The target is the aminoalkylphosphonic acid N-acetyltransferase of an unclassified Bacteroidota bacterium, an enzyme that transfers acetyl groups to its substrates. The sequence shown may be one domain of the full protein.

Target sequence: MVKEITSDEDIFKCREAFLDLRPHIEAAAYPAILKSMINDGFKVVFIERDGKAVSVAGFWSGYKLHRGNYIYIDDLNTLPDYRKNGYAGMIMDWIIAYANQNKIDQIHLDSGVMRFDAHRFYLSKKFIISSHHFVLGKKQ

The binder is a helical minibinder of 67 residues, and the starting design reads as follows.

Starting design: MSEKSKKVKEVILKYARNPYEKELALESFENELDFYGEGFDIKQLAYNIYFLTGDEELFRKLMEVGQ

Here is the predicted structure of the unmutated complex.
Amino acid sequence: MVKEITSDEDIFKCREAFLDLRPHIEAAAYPAILKSMINDGFKVVFIERDGKAVSVAGFWSGYKLHRGNYIYIDDLNTLPDYRKNGYAGMIMDWIIAYANQNKIDQIHLDSGVMRFDAHRFYLSKKFIISSHHFVLGKKQ
Amino acid sequence: MSEKSKKVKEVILKYARNPYEKELALESFENELDFYGEGFDIKQLAYNIYFLTGDEELFRKLMEVGQ
């Protein structure tokens, strides 16, 4: 069952899965940061097992003049001990269904150039590789 | 399916190095065909398949179709 975060309790349940993906974020700061993002329009969906969120996705919605209504998936992670149970697929299917229901024109994300299993996963969900991501600055 | 699309598929089936990479290349092709329609860019597809597989011969053969 894919659930959407609707409470502070849900935010805390997702802590381990987000910090696994984003270990540079201080654990004490996580609840306030995520709550602020949700207040700004960030949406989070998760799958709960064993009293905690074991798979999470965070995404933004918006409009771009050249792309129309879009979703950008910022985060997608399943805890290591819970991988290969189809949870990432269930979350992606939920987001795709949500997009169709809300007449979203495109779903976008970025995946690291060395994330080969992730690339295969996105292709299996009918994504294309449409452009390269360029970054200026310093590594975190 | 257009003659262009049939030729791209034929090249993938003939030159992909193994069943895994063949499936990956076909999936990439089908996804781009679905997204762009028959106007998909063969050269873009060839580069994307090369990124996914590292297969230089398949890349060259696809680029030949795109000329």
């Amino acid at each position: 069952m894919v659930k959407e975060i609707t409470s502070d309790e849900d935010i805390f349940k997702c802590r381990e899965a987000f910090l696994d993906l984003r270990p540079h974020i201080e654990a004490a700061a996580y609840p306030a940061i995520l709550k602020s993002m949700i207040n700004d329009g960030f949406k989070v969906v998760f799958i709960e097992r064993d009293g905690k969120a074991v798979s999470v996705a965070g995404f933004w919605s918006g409009y771009k003049l050249h792309r129309g209504n879009y979703i950008y998936i910022d985060d997608l992670n399943t805890l290591p001990d819970y991988r290969k149970n189809g949870y990432a697929g269930m979350i992606m299917d939920w987001i795709i269904a949500y997009a169709n229901q809300n007449k979203i024109d495109q779903i976008h994300l970025d995946s690291g150039v060395m994330r080969f299993d992730a690339h295969r996963f996105y292709l299996s969900k009918k994504f294309i590789i449409s452009s390269h991501h360029f970054v200026l600055g310093k590594k975190q | 399916m257009s003659e262009k699309s049939k030729k791209v598929k034929e090249v993938i089936l003939k030159y992909a190095r193994n069943p895994y990479e063949k499936e990956l290349a076909l999936e990439s092709f089908e996804n781009e065909l679905d997204f762009y329609g028959e106007g998909f860019d063969i050269k873009q597809l060839a580069y994307n398949i090369y990124f996914l597989t590292g297969d230089e011969e398949l890349f060259r053969k696809l680029m030949e179709v795109g000329q």

The site on the target combines a helix carrying Phe116, His119, Arg120, Leu123 and Ser124, a strand residue, Gln106, and loop residues Val113 and Lys126 to Ser130. It is largely hydrophobic, with positive charge at Arg120 and Lys126. The starting design meets it with two helices. From helix 2, Tyr20 and Leu24 lie against target Arg120, Asn31 hydrogen-bonds to the backbone of Leu123 and Phe127, and Glu32, Phe35 and Tyr36 cover Ile128. From helix 3, Asn48 hydrogen-bonds to the backbone of Ile129, while Phe51 and Leu52 contact the hydrophobic surface around it. Structures and binding outcomes alike are computed by a model; none is measured. Each variant below is compared with the best design so far.

The first variant combines Glu27Asn and Phe40Lys. Glu27, on helix 2, makes slight contact with target Leu123 and Ser124; Phe40, in a loop, has no steady target contact. The predicted effect of the pair on target engagement is an improvement, and both changes are carried forward. Asn27 touches the target as lightly as Glu27 did, and Lys40 remains free of it. The unchanged Gln44 gains a hydrogen bond to the backbone of Ile129, which may contribute, though the two changes cannot be credited separately.

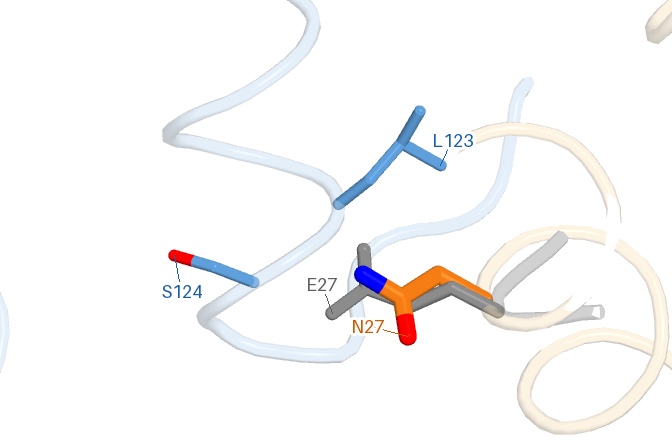
Close-up of Glu27Asn near target Leu123 and Ser124, with the old side chain in gray, the new one in orange and the target's residues in blue. Throughout, dashed lines are the polar contacts of just the one model drawn; some don't hold up in repeat predictions, and the text doesn't count them.

The next variant joins Phe35Tyr and Leu52His. Phe35 covers target Ile128 from helix 2, and Leu52 sits against Leu123 and Ile129 from helix 3. What is modeled here appears to impair binding severely, so neither change is kept. The model finds no reliable placement for the variant. Polar histidine may suit the hydrophobic surface under position 52 poorly, but the pairing leaves the cause open.

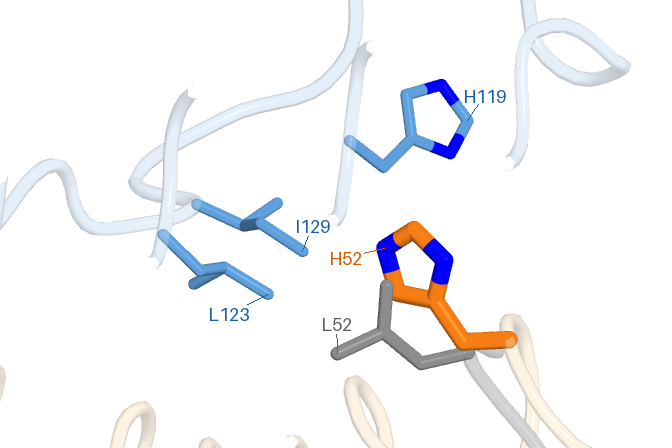
Close-up of Leu52His, laid onto the earlier design's pose, near target His119, Leu123 and Ile129.

Phe51Leu is a single change on helix 3, where Phe51 lies against target Val113, His119 and Ile129. The predicted effect on binding, judged against the best design so far, is a large reduction, and Phe51 stays. No dependable interface is predicted. Leucine is hydrophobic but has no aromatic ring, which this pocket probably uses.

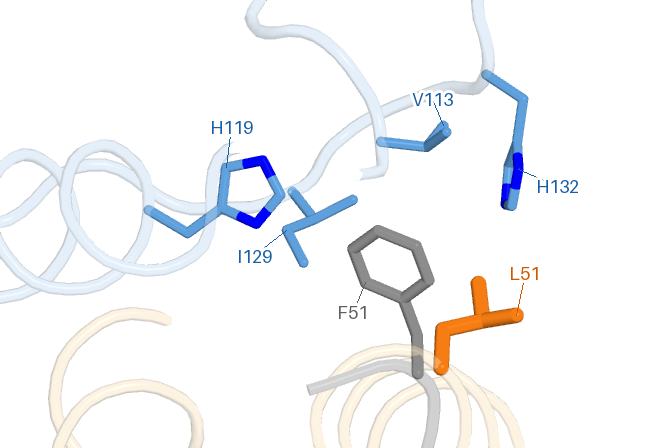
Close-up of Phe51Leu near target Val113, His119, Ile129 and His132.

Phe35Leu and Gln44Arg come together in the following variant. Phe35 contacts target Ile128, and Gln44 hydrogen-bonds to the backbone of Ile129. In terms of predicted binding, the pair is a long step backward, and the best design so far is unchanged. The binder is no longer placed with confidence. Loss of the aromatic ring at position 35 or the new positive charge at position 44 could be responsible; this variant cannot separate them.

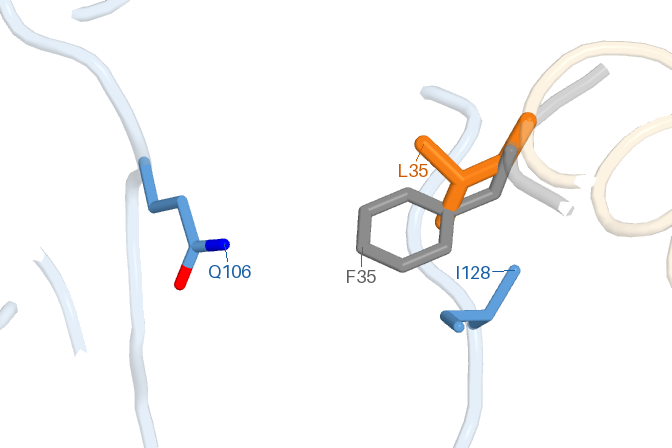
Close-up of Phe35Leu near target Gln106 and Ile128.

Another variant carries Glu23Ile and Leu24Tyr, neighbors on helix 2. Glu23 forms a salt bridge with target Arg120, and Leu24 lies against the same residue. By the model's account, the two changes strongly compromise binding, and both are dropped. Its placement of the binder becomes unreliable. Isoleucine has no charge with which to answer Arg120, a likely part of the loss, although Leu24Tyr may share in it.

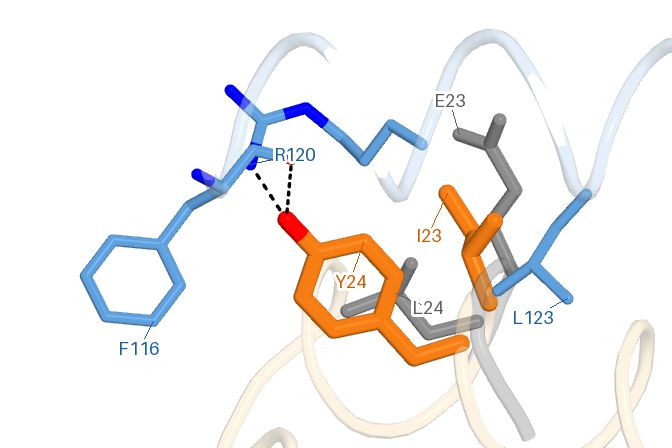
Close-up of Leu24Tyr and Glu23Ile near target Phe116, Arg120 and Leu123.

Asn48Glu is tested alone. Asn48, on helix 3, contacts target Ile129 and hydrogen-bonds to its backbone. The predicted effect on target engagement is a severe reduction, and Asn48 is retained. The model offers no trustworthy pose. Glutamate is larger than asparagine and negatively charged, so it probably cannot replace the neutral amide here.

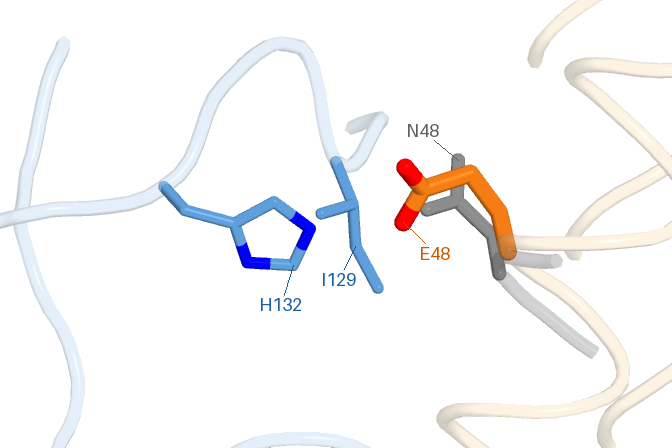
Close-up of Asn48Glu near target Ile129 and His132.

Phe35Gly returns to position 35, where the phenylalanine covers target Ile128. What is modeled in this case appears to impair binding greatly, and the change is not adopted. Confidence in the interface is lost. Glycine has no side chain to cover Ile128, which is the probable reason.

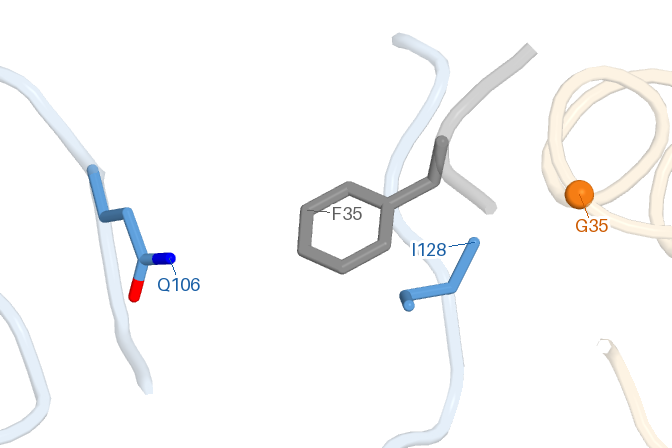
Close-up of Phe35Gly, laid onto the earlier design's pose, near target Gln106 and Ile128.

The next variant pairs Tyr20Trp with Leu52Arg. Tyr20 lies against target Arg120 from helix 2, and Leu52 contacts Leu123 and Ile129 from helix 3. The predicted effect on binding is a marked reduction from the best design so far, which therefore stands. The model cannot settle the complex. A charged arginine is likely a poor exchange for leucine against Leu123 and Ile129, but the part played by Trp20 is unknown.

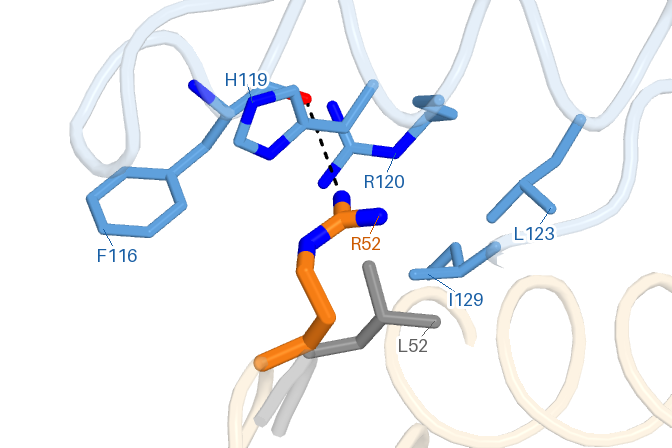
Close-up of Leu52Arg near target Phe116, His119, Arg120, Leu123 and Ile129.

Phe51Tyr revisits the position that touches target Val113, His119 and Ile129. In terms of predicted binding, it is neither a gain nor a loss, and the best design so far keeps phenylalanine. Tyr51 still lies against His119 and Ile129 and now hydrogen-bonds to the backbone of Val113. Keeping the aromatic ring probably explains why this change is tolerated.

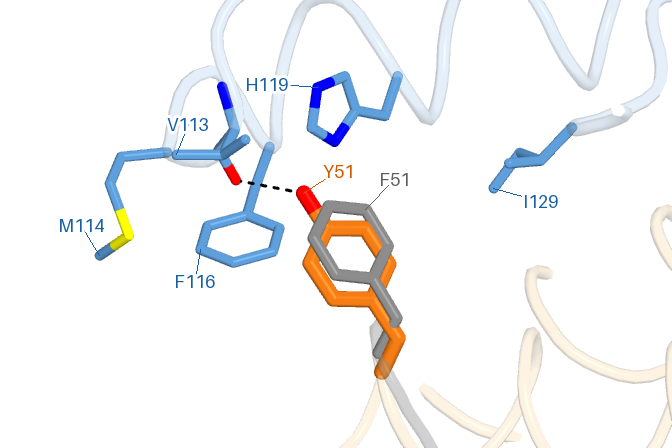
Close-up of Phe51Tyr near target Val113, Met114, Phe116, His119 and Ile129.

Ala25Ser lies on helix 2, at a position with no steady target contact. By the model's account, this single change boosts binding, and Ser25 joins the best design so far. It makes no steady contact either, so the interface does not explain the gain. An effect on the binder itself is possible, but nothing here demonstrates one.

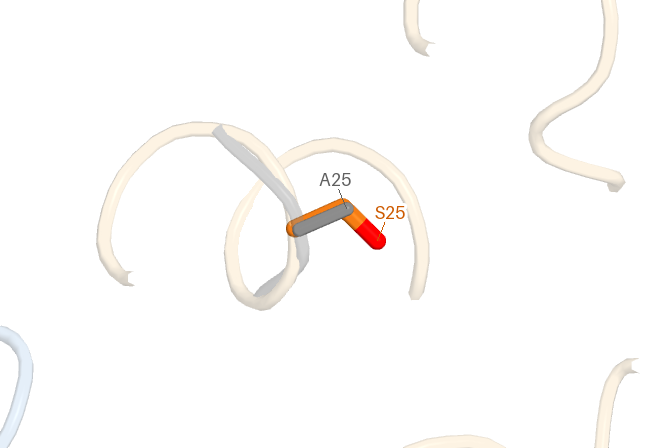
Close-up of Ala25Ser, with no target residue near enough to be drawn.

Pro19Glu and Phe35Tyr form the next variant. Pro19, on helix 2, has no steady target contact, while Phe35 covers target Ile128. The predicted effect on target engagement is a reduction, and neither change is carried forward. Glu19 stays clear of the target. Tyr35 keeps its contact with Ile128 and adds a hydrogen bond to Gln106, so the listed contacts do not account for the loss, nor can it be assigned to either change.

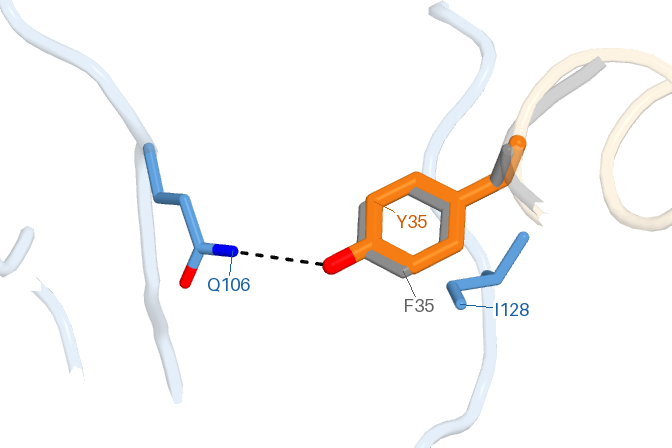
Close-up of Phe35Tyr near target Gln106 and Ile128.

Leu52Gly changes only the leucine that rests on target Leu123 and Ile129. What is modeled appears to impair binding drastically, and Leu52 remains. No firm pose emerges. Removing the whole hydrophobic side chain probably leaves these two residues uncovered.

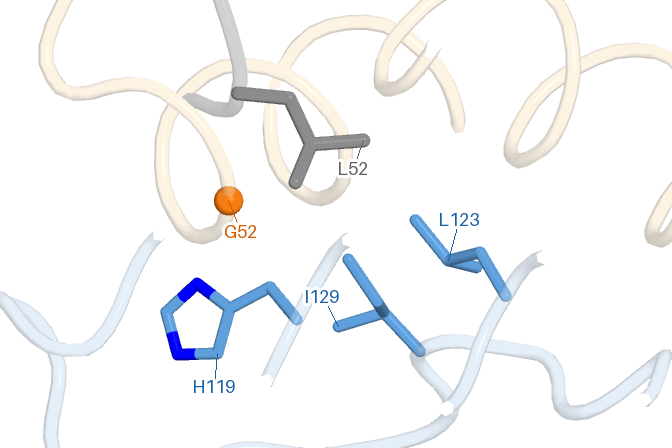
Close-up of Leu52Gly near target His119, Leu123 and Ile129.

Three helix 2 changes then appear together: Asn27Tyr, Phe35Tyr and Tyr36Ala. Asn27 contacts target Leu123, while Phe35 and Tyr36 both cover Ile128. The predicted effect on binding is a heavy loss against the best design so far, which is left as it was. The modeled interface is not reliable. Alanine gives Ile128 much less cover than tyrosine, a plausible factor, but the three changes cannot be told apart.

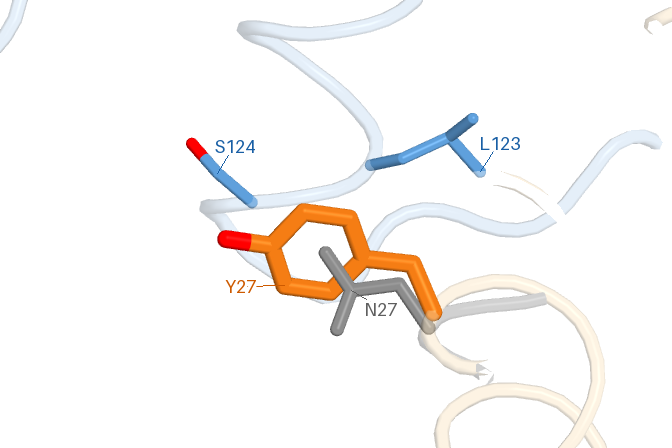
Close-up of Asn27Tyr near target Leu123 and Ser124.

Another triple variant contains Tyr20Asp, Gln44Met and Leu52Ala. Tyr20 lies against target Arg120, Gln44 lightly touches Ile129 and Ser130, and Leu52 covers Leu123 and Ile129. In terms of predicted binding, it falls far behind the best design so far, and all three changes are discarded. The model does not place the binder convincingly. Alanine's smaller hydrophobic surface at position 52 may contribute, without excluding the other two changes.

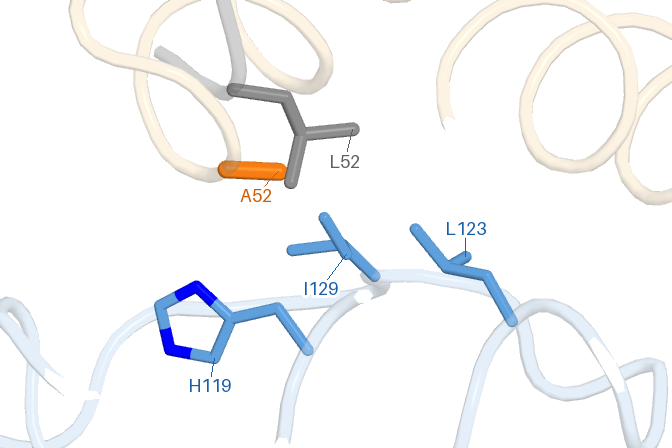
Close-up of Leu52Ala near target His119, Leu123 and Ile129.

Tyr20His, Glu23Pro and Leu24Phe all alter the part of helix 2 that faces target Arg120. Tyr20 and Leu24 lie against that residue, and Glu23 both contacts it and forms a salt bridge with it. By the model's account, the combination badly compromises binding, and the original three residues are kept. No credible pose is returned. Proline removes the negative charge that pairs with Arg120, a likely contributor, though the effects remain entangled.

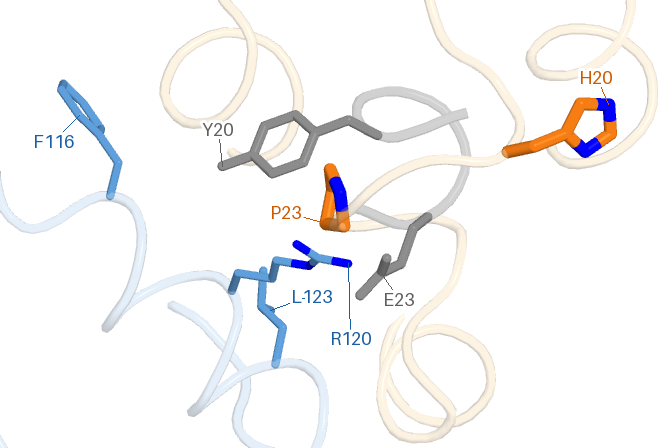
Close-up of Glu23Pro and Tyr20His, laid onto the earlier design's pose, near target Phe116, Arg120 and Leu123.

Leu24Met and Tyr36Trp make up the next variant. Leu24 contacts target Arg120, and Tyr36 covers Ile128. Their predicted effect on target engagement is comparable to the best design so far, which is not replaced. Met24 reaches His119 and Leu123 as well as Arg120, and Trp36 still covers Ile128. Both replacements preserve the broad character of the original side chains, hydrophobic at 24 and aromatic at 36, which may be why the pair is tolerated.

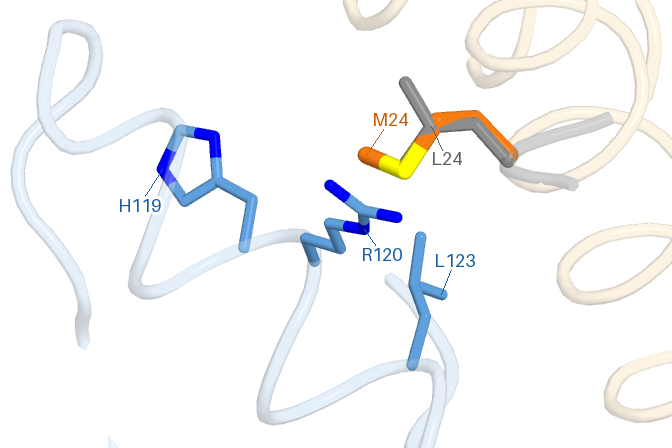
Close-up of Leu24Met near target His119, Arg120 and Leu123.

A further variant combines Asn27Met, Tyr50Lys and Asp55Asn. Asn27 contacts target Leu123; Tyr50, on helix 3, and Asp55, in a loop, have no steady target contact. What is modeled appears to enhance binding, and all three changes are carried forward. Met27 contacts Ser124 as well as Leu123, while Lys50 and Asn55 remain away from the target. Hydrophobic methionine plausibly suits Leu123, but the gain belongs to the combination.

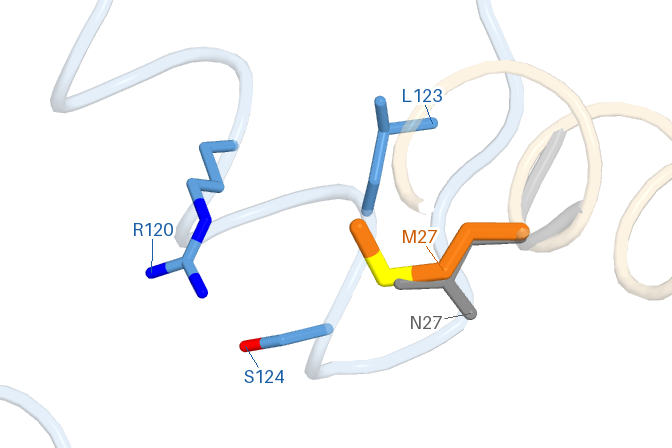
Close-up of Asn27Met near target Arg120, Leu123 and Ser124.

Phe35Leu is finally examined by itself, at the position covering target Ile128. The predicted effect on binding, judged against the best design so far, is a large reduction, and phenylalanine stays. Here the contact with Ile128 survives in the model, so that contact alone cannot explain the result. The missing aromatic ring is the likeliest difference.

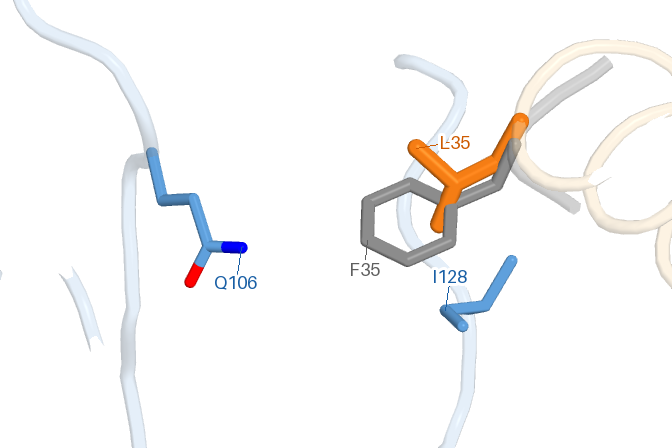
Close-up of Phe35Leu near target Gln106 and Ile128.

The best design overall is therefore the one reached with Asn27Met, Tyr50Lys and Asp55Asn. It is predicted to bind far better than the starting design, from which it differs by Ala25Ser, Glu27Met, Phe40Lys, Tyr50Lys and Asp55Asn. Of these five, only Met27 has a steady contact with the target.

Final design: MSEKSKKVKEVILKYARNPYEKELSLMSFENELDFYGEGKDIKQLAYNIKFLTGNEELFRKLMEVGQ

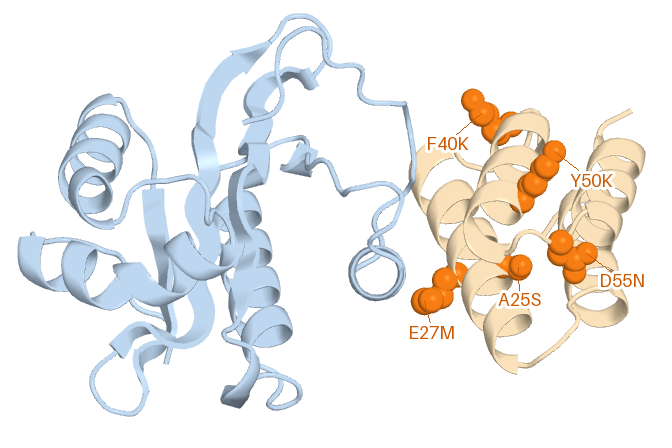
The whole final complex, with the target in pale blue, the binder in pale orange and the side chains that differ from the start as orange spheres.

Taken together, the predictions favor a binder that keeps a hydrophobic and aromatic core over the target's Ile128 and Ile129. Position 35 favors phenylalanine: leucine and glycine each fail alone, while tyrosine appears only in losing combinations. Position 51 needs an aromatic ring, with phenylalanine and tyrosine about equal and leucine far worse. Position 52 favors leucine; glycine fails alone, and histidine, arginine and alanine fail only in company. At position 48, asparagine is favored for its hydrogen bond to the backbone of Ile129, and glutamate is to be avoided.

Around target Arg120 the evidence is less direct. A negative charge at position 23 and a hydrophobic side chain at 24 look favorable, and methionine is tolerated at 24 alongside Tyr36Trp. Tyr20 is best left alone for now, since its replacements were never isolated. Position 36 appears to accept a large aromatic residue, and position 27 a methionine facing Leu123, though both readings rest on combinations. Gln44 is also worth keeping, with the same reservation. Asn31 and Glu32 hold contacts throughout but are never varied, so their importance remains untested. Finally, Ala25Ser shows that a predicted gain can arise away from the interface, for reasons the contacts do not reveal.